# Editing a minibinder against dihydrofolate reductase

The target is dihydrofolate reductase from Parvularculaceae.

Target sequence: MIDRQTNIRLAIVVAMARNYVIGKDDGLPWQLPDDLKWFRQVTMGKPIIMGRVTFDSIGKALPGRDNIVISRNNDFQEGNVTVAGDMEDAIAIAEAFAIARDVNEIAIIGGAQIYAEALPNVSRLYLTEIDADIEGDTFFPTFSMDEWDRSVAQEITSDDRNQYAARMLTLDRKA

Starting binder sequence: MSKRKITAEEFIEYNKDAIEEFGLDLEDVKEGYLRYSKHRNITDEEDLKKAFQNVFMLYYVTKD

Here is the predicted structure of the unmutated complex.
Amino acid sequence: MIDRQTNIRLAIVVAMARNYVIGKDDGLPWQLPDDLKWFRQVTMGKPIIMGRVTFDSIGKALPGRDNIVISRNNDFQEGNVTVAGDMEDAIAIAEAFAIARDVNEIAIIGGAQIYAEALPNVSRLYLTEIDADIEGDTFFPTFSMDEWDRSVAQEITSDDRNQYAARMLTLDRKA
Amino acid sequence: MSKRKITAEEFIEYNKDAIEEFGLDLEDVKEGYLRYSKHRNITDEEDLKKAFQNVFMLYYVTKD
């Protein structure tokens, strides 16, 4: 075990429409297979933190990642996930997993309430910016782009496979 | 309106155009539906839409 100062980055992974929509009817209101591939690339081999609603929507623990589910109810039990009572506990558990894997990033994968709780503490956003206004019922919290240095990691053009054009951004919080 | 459980073969037929368009492996799609439907009654078009959304998402977030 490497004894080092905690330099483990907390990051959000999210895809959102131009109007901040991230979901509709407990699902994604788009078909973007290249965004799903990006999500896998960004999260693989890392601890991931999610809310109970997001876990239920996915329907299983994601392989190759330490799955941490925040639930305030003690009745939630699942053999392939770790349950945390709140965000503070989830982050502490995720840091222990990150140390064990020798990785320095934790990924928060939603939903909206979990994003809002985490956003003050994250230093990076992996943001897929979908170039459309899309009808939905679930939204990413309002935030200021001026607080973040952005770079474009990848672009998607709209075609037969990807319903919308999009850009995968990496946003690093400014000092 | 049928209330019987929809089979994997019926699920594949209902979604055949999307499966072909995206080049999804039929055995992976069948396995995904059987997993999704193990503890669910999939009986109507809304159930089928939710099932496909889940199978489609997991196809890409779990495959190498």

All structures and outcomes here come from a prediction model rather than measurement, and real binding may differ.

## Step 1

Changing the binder's Tyr60 to Arg, Lys63 to Leu and Asp64 to Asn gives a large predicted loss. Tyr60, in the binder's third helix, lies against the target's Pro33, Leu36 and Lys37 and hydrogen-bonds to Arg161, so arginine may bring positive charge to an already positive spot. The other edits fall in the tail, beside the target's Arg40. The variant has no reliable placement, and the starting sequence remains the working design.

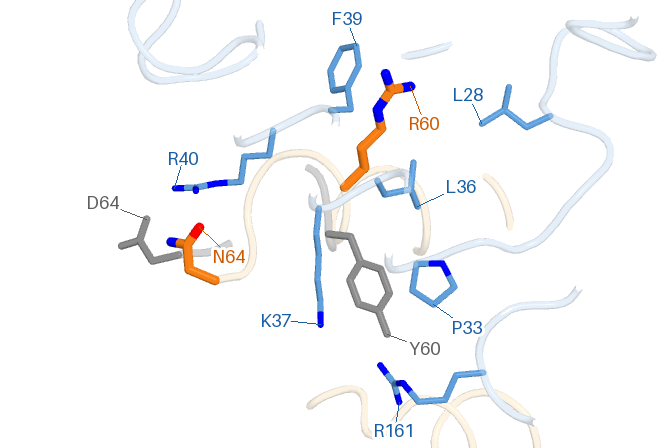
Tyr60 to Arg and Asp64 to Asn, laid onto the earlier pose near the target's Pro33, Leu36, Arg40 and Arg161, with old side chains gray, new ones orange and target residues blue. The close-ups each come from a single predicted structure, whose polar contacts are dashed; a bond that most other predictions lack is treated as absent in the text.

## Step 2

With Phe52 to Leu, Tyr60 to Phe and Asp64 to Asn, the design comes out far behind in the prediction. Phenylalanine keeps the ring at position 60 but lacks the hydroxyl for bonding to the target's Arg161. That could matter, since Phe52 and Asp64 contribute little contact, but the model cannot place the variant dependably. The edits are dropped.

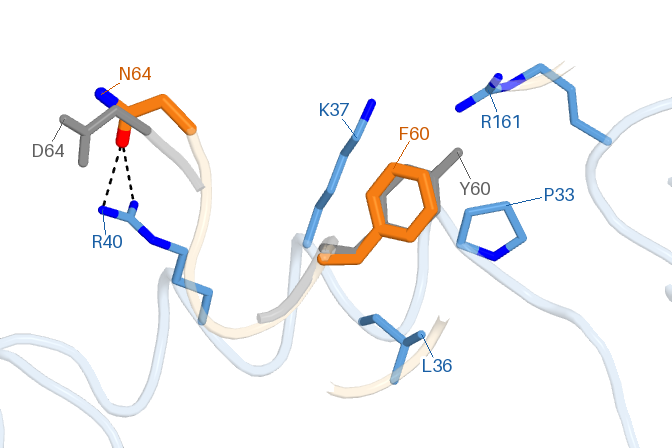
Tyr60 to Phe and Asp64 to Asn, with the target's Pro33, Lys37, Arg40 and Arg161.

## Step 3

Phe52 to Leu with Phe56 to Thr is predicted to impair binding. Neither residue at position 52 touches the target consistently. Phe56 covers the target's Gln31, Pro33 and Leu36, whereas the smaller threonine only grazes Leu36. In this pose, the lost coverage may outweigh a new contact between the binder's Leu58 and the target's Ile58. Neither edit is kept.

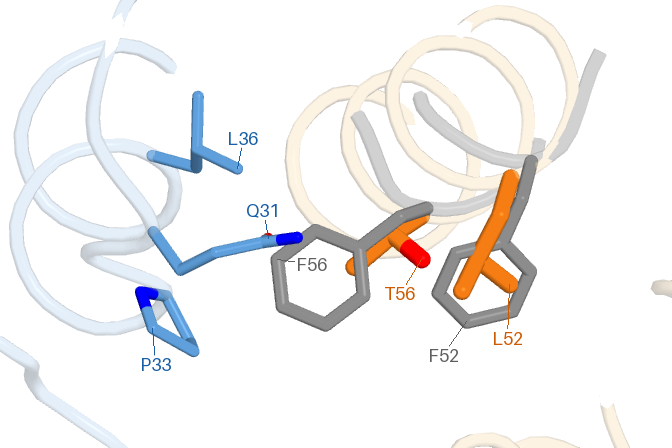
Phe56 to Thr and Phe52 to Leu, with the target's Gln31, Pro33 and Leu36.

## Step 4

Arg35 to Ile, Met57 to Gly and Thr62 to Ser are together predicted to be very harmful. Isoleucine removes a positive charge from the second helix, close to the target's Lys60, and serine trims a side chain touching the target's Pro63. Glycine, however, strips away the methionine resting on the target's Leu36 and Ile58 and may loosen the third helix. No credible pose emerges, and the working design stands.

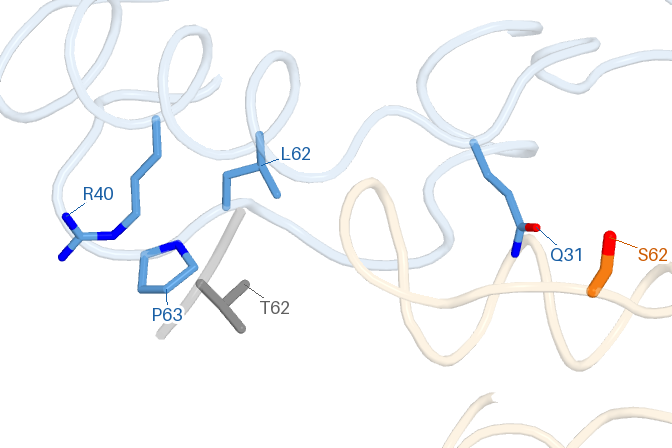
Thr62 to Ser, laid onto the earlier pose beside the target's Leu62 and Pro63.

## Step 5

A large predicted loss follows from Tyr60 to Arg, Val61 to Ser and Thr62 to Lys. Val61 sits against the target's Leu36 and Phe39, a nonpolar patch that serine probably suits poorly. The other edits add positive charge on a surface lined with the target's lysines and arginines. The variant's position is uncertain, and it is set aside.

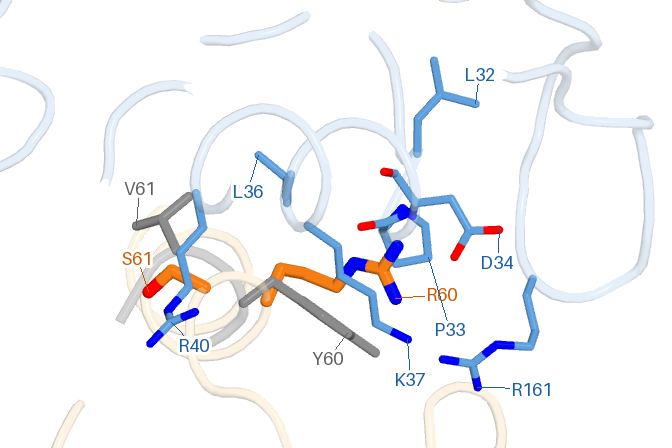
Tyr60 to Arg and Val61 to Ser, overlaid on the earlier pose with the target's Pro33, Leu36, Lys37 and Arg40.

## Step 6

Met57 to Tyr, Leu58 to Ala and Val61 to Ala put the design far behind in the prediction. The alanines shorten side chains that reach the target's Lys60, Leu36 and Phe39, while tyrosine puts a rigid ring where methionine meets Leu36 and Ile58. The nonpolar face may no longer fit, though there is no trustworthy pose to check. All three are discarded.

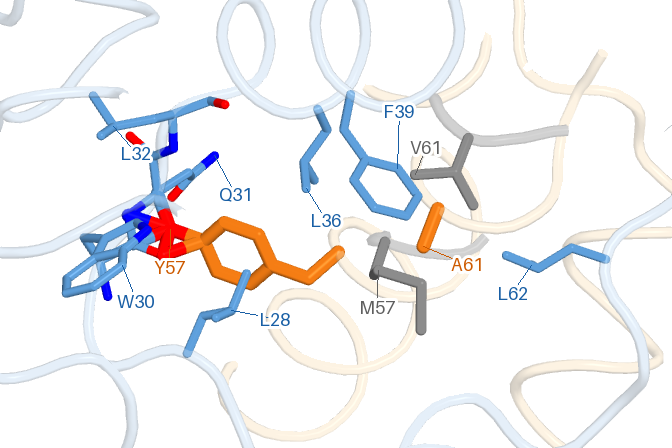
Met57 to Tyr and Val61 to Ala, with the target's Leu28, Leu36, Phe39 and Leu62.

## Step 7

Asn54 to Phe with Lys63 to Gln is predicted to impair binding severely. Asn54 hydrogen-bonds to the target's backbone at Ser57 and Ile58, which a bulky phenyl ring cannot do. Lys63 bonds to the target's Arg40 through its own backbone, something glutamine could in principle preserve. With no settled pose the cause stays open, and the working design is unchanged.

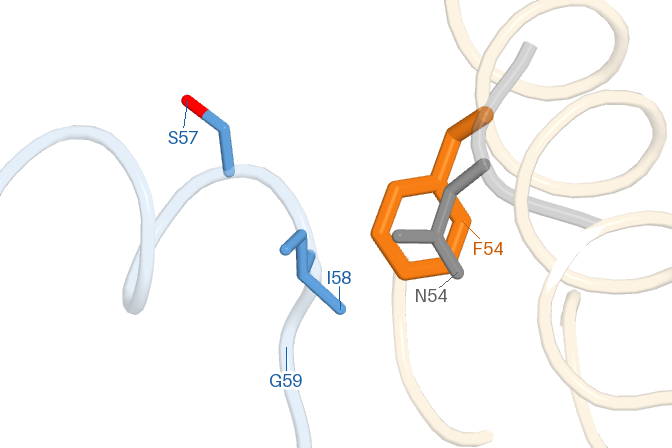
Asn54 to Phe, with the target's Ser57, Ile58 and Gly59.

## Step 8

The pair Glu21 to Tyr and Leu58 to Phe brings a large predicted loss. Glu21, in the first helix, only brushes the target's Asp160 and Arg161. Leu58 leans on the target's Lys60, where a broader ring might crowd the loop. The model finds no convincing arrangement, and both edits are dropped.

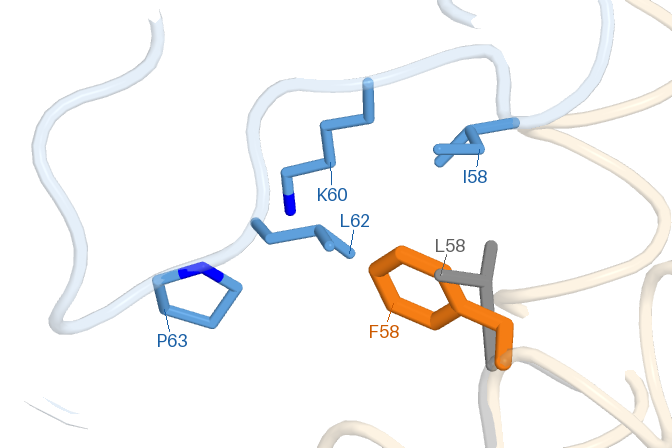
Leu58 to Phe, with the target's Ile58, Lys60, Leu62 and Pro63.

## Step 9

With Phe52 to Ile and Met57 to Phe, the design comes out behind in the prediction. Position 52 still has no lasting contact. Phe57 reaches the target's Leu36 and Ile58 as methionine does, but the binder's neighbouring Phe56 loses touch with Leu36. The stiffer ring may keep the helix from seating as closely. The variant is not retained.

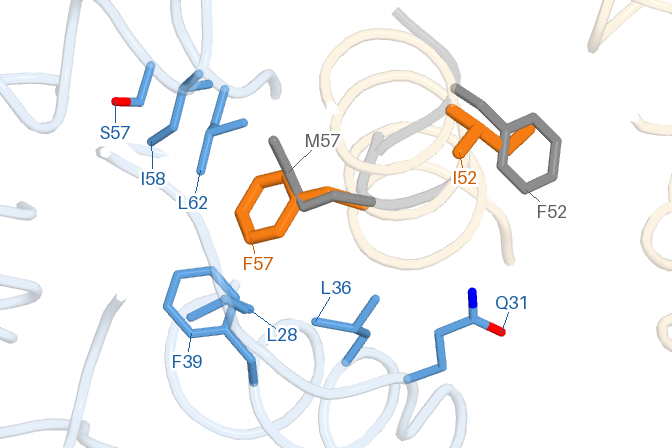
Met57 to Phe and Phe52 to Ile, with the target's Gln31, Leu36 and Ile58.

## Step 10

Glu21 to Tyr, Asn54 to Lys and Asp64 to Ala are predicted to be strongly harmful. Lysine replaces the short amide that bonds to the target's backbone at Ser57 and Ile58. The other edits remove acids lying near the target's Arg161 and Arg40. A more positive binder may suit this surface less well, but the pose is unresolved. Nothing carries forward.

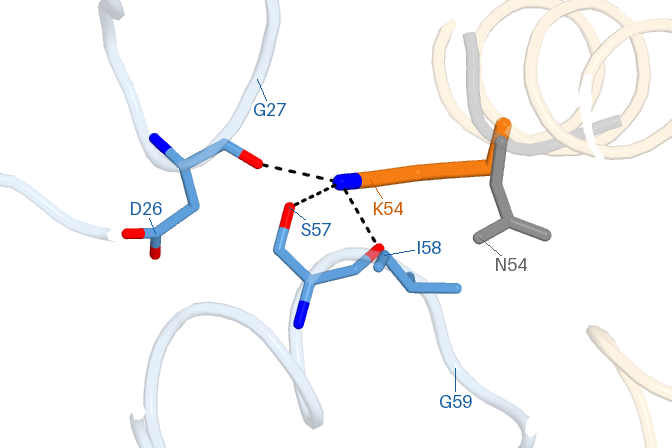
Asn54 to Lys, with the target's Asp26, Ser57, Ile58 and Gly59.

## Step 11

Together, Phe52 to Thr, Gln53 to Asp and Val61 to Trp give a large predicted loss. Phe52 has no regular partner, and Gln53 only skims the target's Leu28. Val61 lies directly against the target's Leu36 and Phe39, where tryptophan is plausibly too big. The variant cannot be placed with confidence and is discarded.

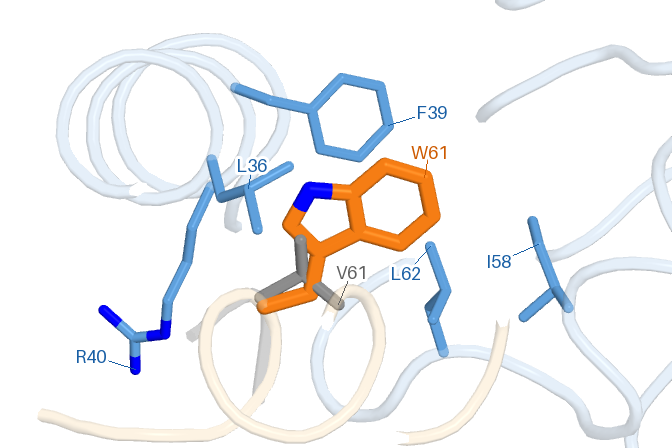
Val61 to Trp, with the target's Leu36, Phe39, Ile58 and Leu62.

## Step 12

Phe52 to Tyr with Thr62 to Ser gives a large predicted gain. Unlike the phenylalanine, Tyr52 engages the target, lying against Gln31 and hydrogen-bonding to Arg161. Ser62 keeps the contact with the target's Pro63. The added hydroxyl is an appealing explanation, though neither edit is tested alone.

The binder also shifts. Its Arg40 now bonds to the backbone of the target's Asp25, its Glu46 bonds to the target's Gln163, and its Lys49 meets the target's Gln31. The binder's Phe22 leaves the target's Pro33 and Arg161, and its Arg35 no longer sits close to the like charge of the target's Lys60. This variant becomes the working design.

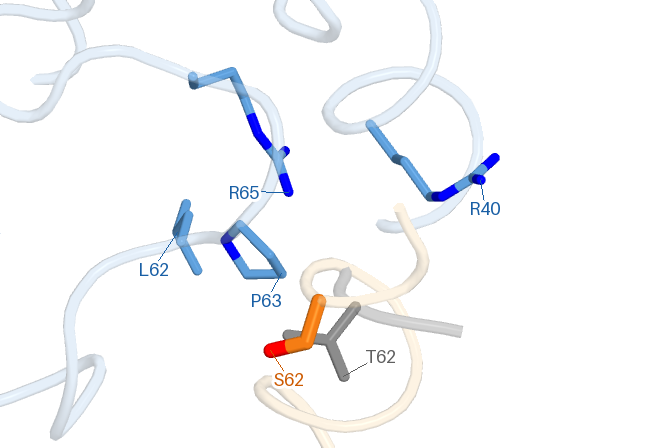
Thr62 to Ser, with the target's Arg40, Leu62, Pro63 and Arg65.

## Step 13

Glu31 to Lys with Met57 to Asn falls far behind the new working design in the prediction. The binder's Glu31 has no persistent target contact, but Met57 now nestles among the target's Leu28, Leu36 and Ile58. A short polar amide is probably a poor match for those nonpolar side chains. No dependable pose results, and both edits are dropped.

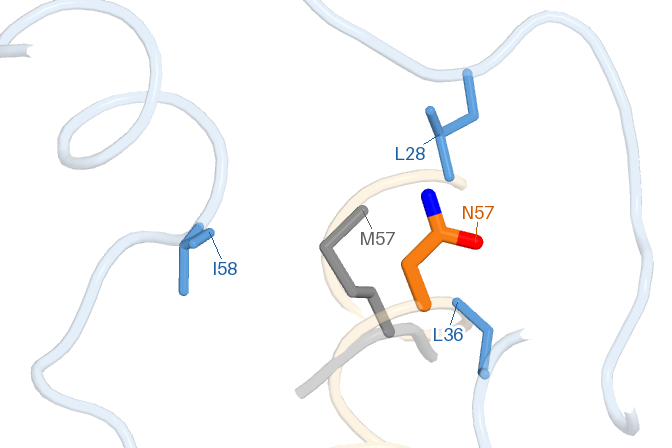
Met57 to Asn, with the target's Leu28, Leu36 and Ile58.

## Step 14

Asn54 to Leu and Met57 to Asn are jointly predicted to be very harmful. In the current pose, Asn54 touches the target's Gly27 and Leu28 and bonds to the Leu28 backbone. Leucine cannot make that bond, and Asn57 again makes a nonpolar contact point polar. The placement is too uncertain to separate these effects, and the working design stays.

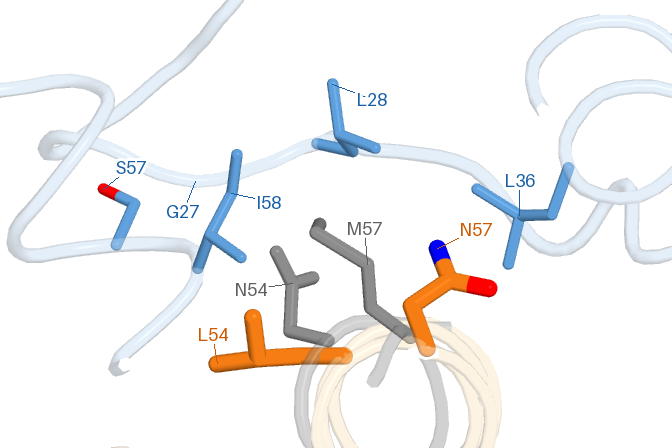
Asn54 to Leu and Met57 to Asn, laid onto the earlier pose with the target's Gly27, Leu28, Leu36 and Ile58.

## Step 15

Phe56 to Glu, Met57 to Asn and Ser62 to Thr produce a large predicted loss. Phe56 has no steady partner since the shift, and threonine adds only a methyl group near the target's Pro63. The variant has no clear pose, but Asn57, shared with the previous two steps, is the natural suspect. The set is discarded.

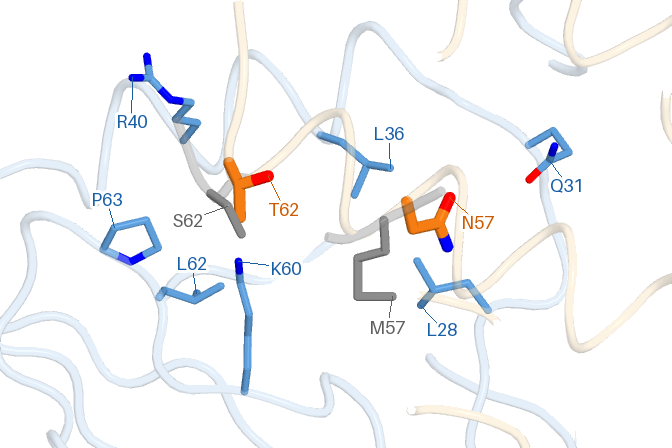
Ser62 to Thr and Met57 to Asn, with the target's Leu28, Leu36, Leu62 and Pro63.

## Step 16

The combination of Gln53 to Asn, Asn54 to Gly and Leu58 to Tyr is predicted to impair binding greatly. Gln53 now lies among the target's Leu28, Trp30, Gln31, Leu32 and Leu36 and bonds to the Leu32 backbone, which the shorter asparagine may not reach. Gly54 could weaken the helix, and Tyr58 adds bulk against the target's Lys60. The model settles on no arrangement, and none is kept.

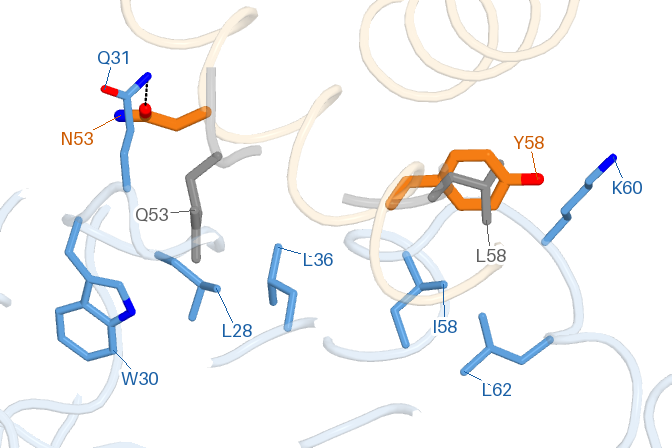
Gln53 to Asn and Leu58 to Tyr, with the target's Leu28, Trp30, Gln31 and Lys60.

## Step 17

With Gln53 to Asn and Val61 to Leu, the design comes out far behind in the prediction. Both edits keep the chemistry but alter the length. Asparagine may fall short of the target's Leu32 backbone, while leucine may overfill valine's place against the target's Leu36, Phe39 and Leu62. No reliable pose shows which matters more, and the pair is dropped.

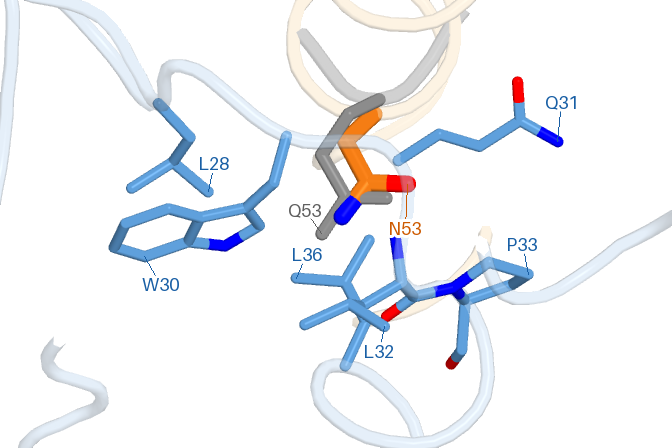
Gln53 to Asn, with the target's Leu28, Trp30, Leu32 and Leu36.

## Step 18

Lys49 to Tyr, Tyr52 to Phe and Gln53 to Tyr amount to a large predicted loss. Lys49 rests on the target's Gln31 and Gln163. Phe52 lacks the hydroxyl for bonding to the target's Arg161, and a ring at position 53 may be too wide for glutamine's niche beside the target's Leu28 and Leu32. The pose is again doubtful, so the working design holds.

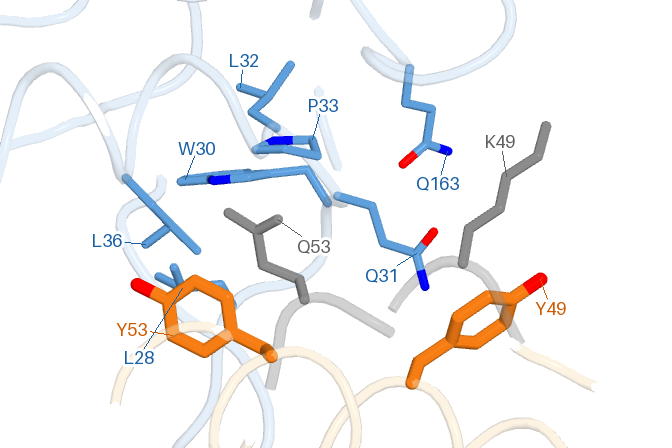
Gln53 to Tyr and Lys49 to Tyr, with the target's Leu28, Gln31, Leu32 and Gln163.

## Step 19

Asn54 to Leu, Phe56 to Glu and Ser62 to Thr are predicted to improve binding. Leu54 gives up the bond to the target's Leu28 and only grazes Ser57, Ile58 and Gly59. Glu56 lightly touches the target's Gln31, Pro33 and Leu36, while Thr62 lies against its Lys60 and Leu62 in place of Pro63.

These modest contacts explain little, and the gain may come from another shift in pose. The binder's Asp28 forms a salt bridge with the target's Lys60, and its Arg35 settles on the target's Phe55, while its Glu46 and Lys49 lose their hold around the target's Gln31 and Gln163. All three edits also appear in step 14 or 15, which strengthens the case against Asn57 there. They are now carried forward.

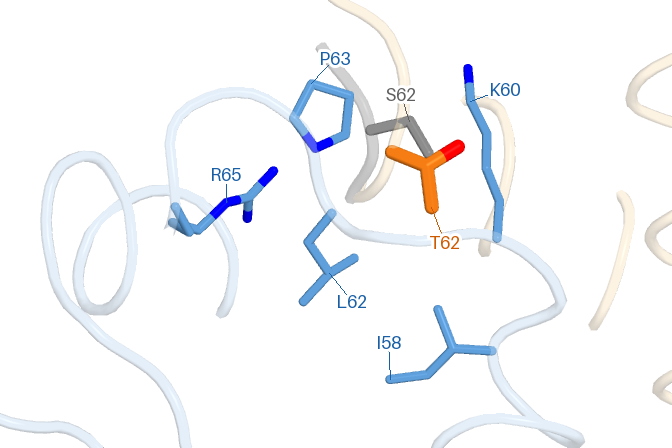
Ser62 to Thr, with the target's Lys60, Leu62 and Pro63.

## The final design

The design from step 19 is the best overall, far ahead of the start in the prediction and with a confidently modelled interface. Its net edits are Phe52 to Tyr, Asn54 to Leu and Phe56 to Glu.

Final binder sequence: MSKRKITAEEFIEYNKDAIEEFGLDLEDVKEGYLRYSKHRNITDEEDLKKAYQLVEMLYYVTKD

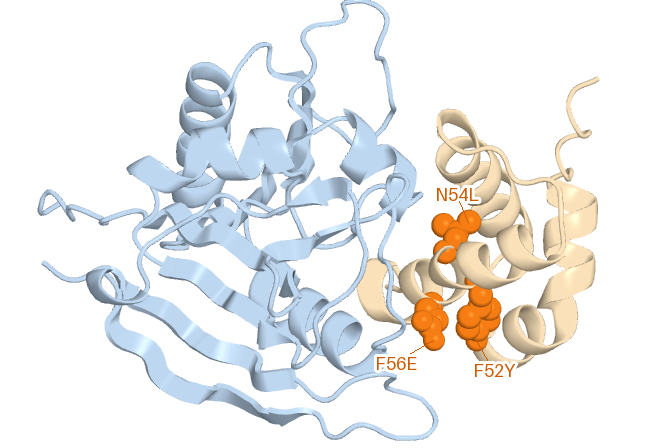
The final complex, with the target pale blue, the binder pale orange and side chains that differ from the start as orange spheres.

## What the predictions favor for this target

The predictions favor a third helix that lays closely fitted side chains on the target's nonpolar patch: Met57 on Leu36 and Ile58, Val61 on Leu36, Phe39 and Leu62, and Tyr60 on Pro33, Leu36 and Lys37. The binder's Leu58 and Thr62 meet the target's loop around Lys60, and its Gln53 reaches the target's backbone at Leu28. Backbone groups of the binder's Val61 and Lys63 bond to the target's Arg65 and Arg40, respectively.

Around this core, the final model favors charged and polar partners from the second helix and the following loop. The binder's Asp28 pairs with the target's Lys60, its Arg35 with Glu78, and its Lys38 and His39 with Asp56. The binder's Arg40 bonds to the target's Asp25, Asp26 and Ser57.

Tyrosine at binder position 52 accompanies the largest predicted gain, although it is not among the final pose's main contacts. Positions 54 and 56 accept leucine and glutamate in that pose, so their original contacts appear dispensable.

The predictions argue against polar, tiny or aromatic replacements for Met57, resizing Val61 or Gln53, rings at position 58, and replacing Tyr60. Each is tried only alongside other edits, so these cautions are inferences from recurring patterns.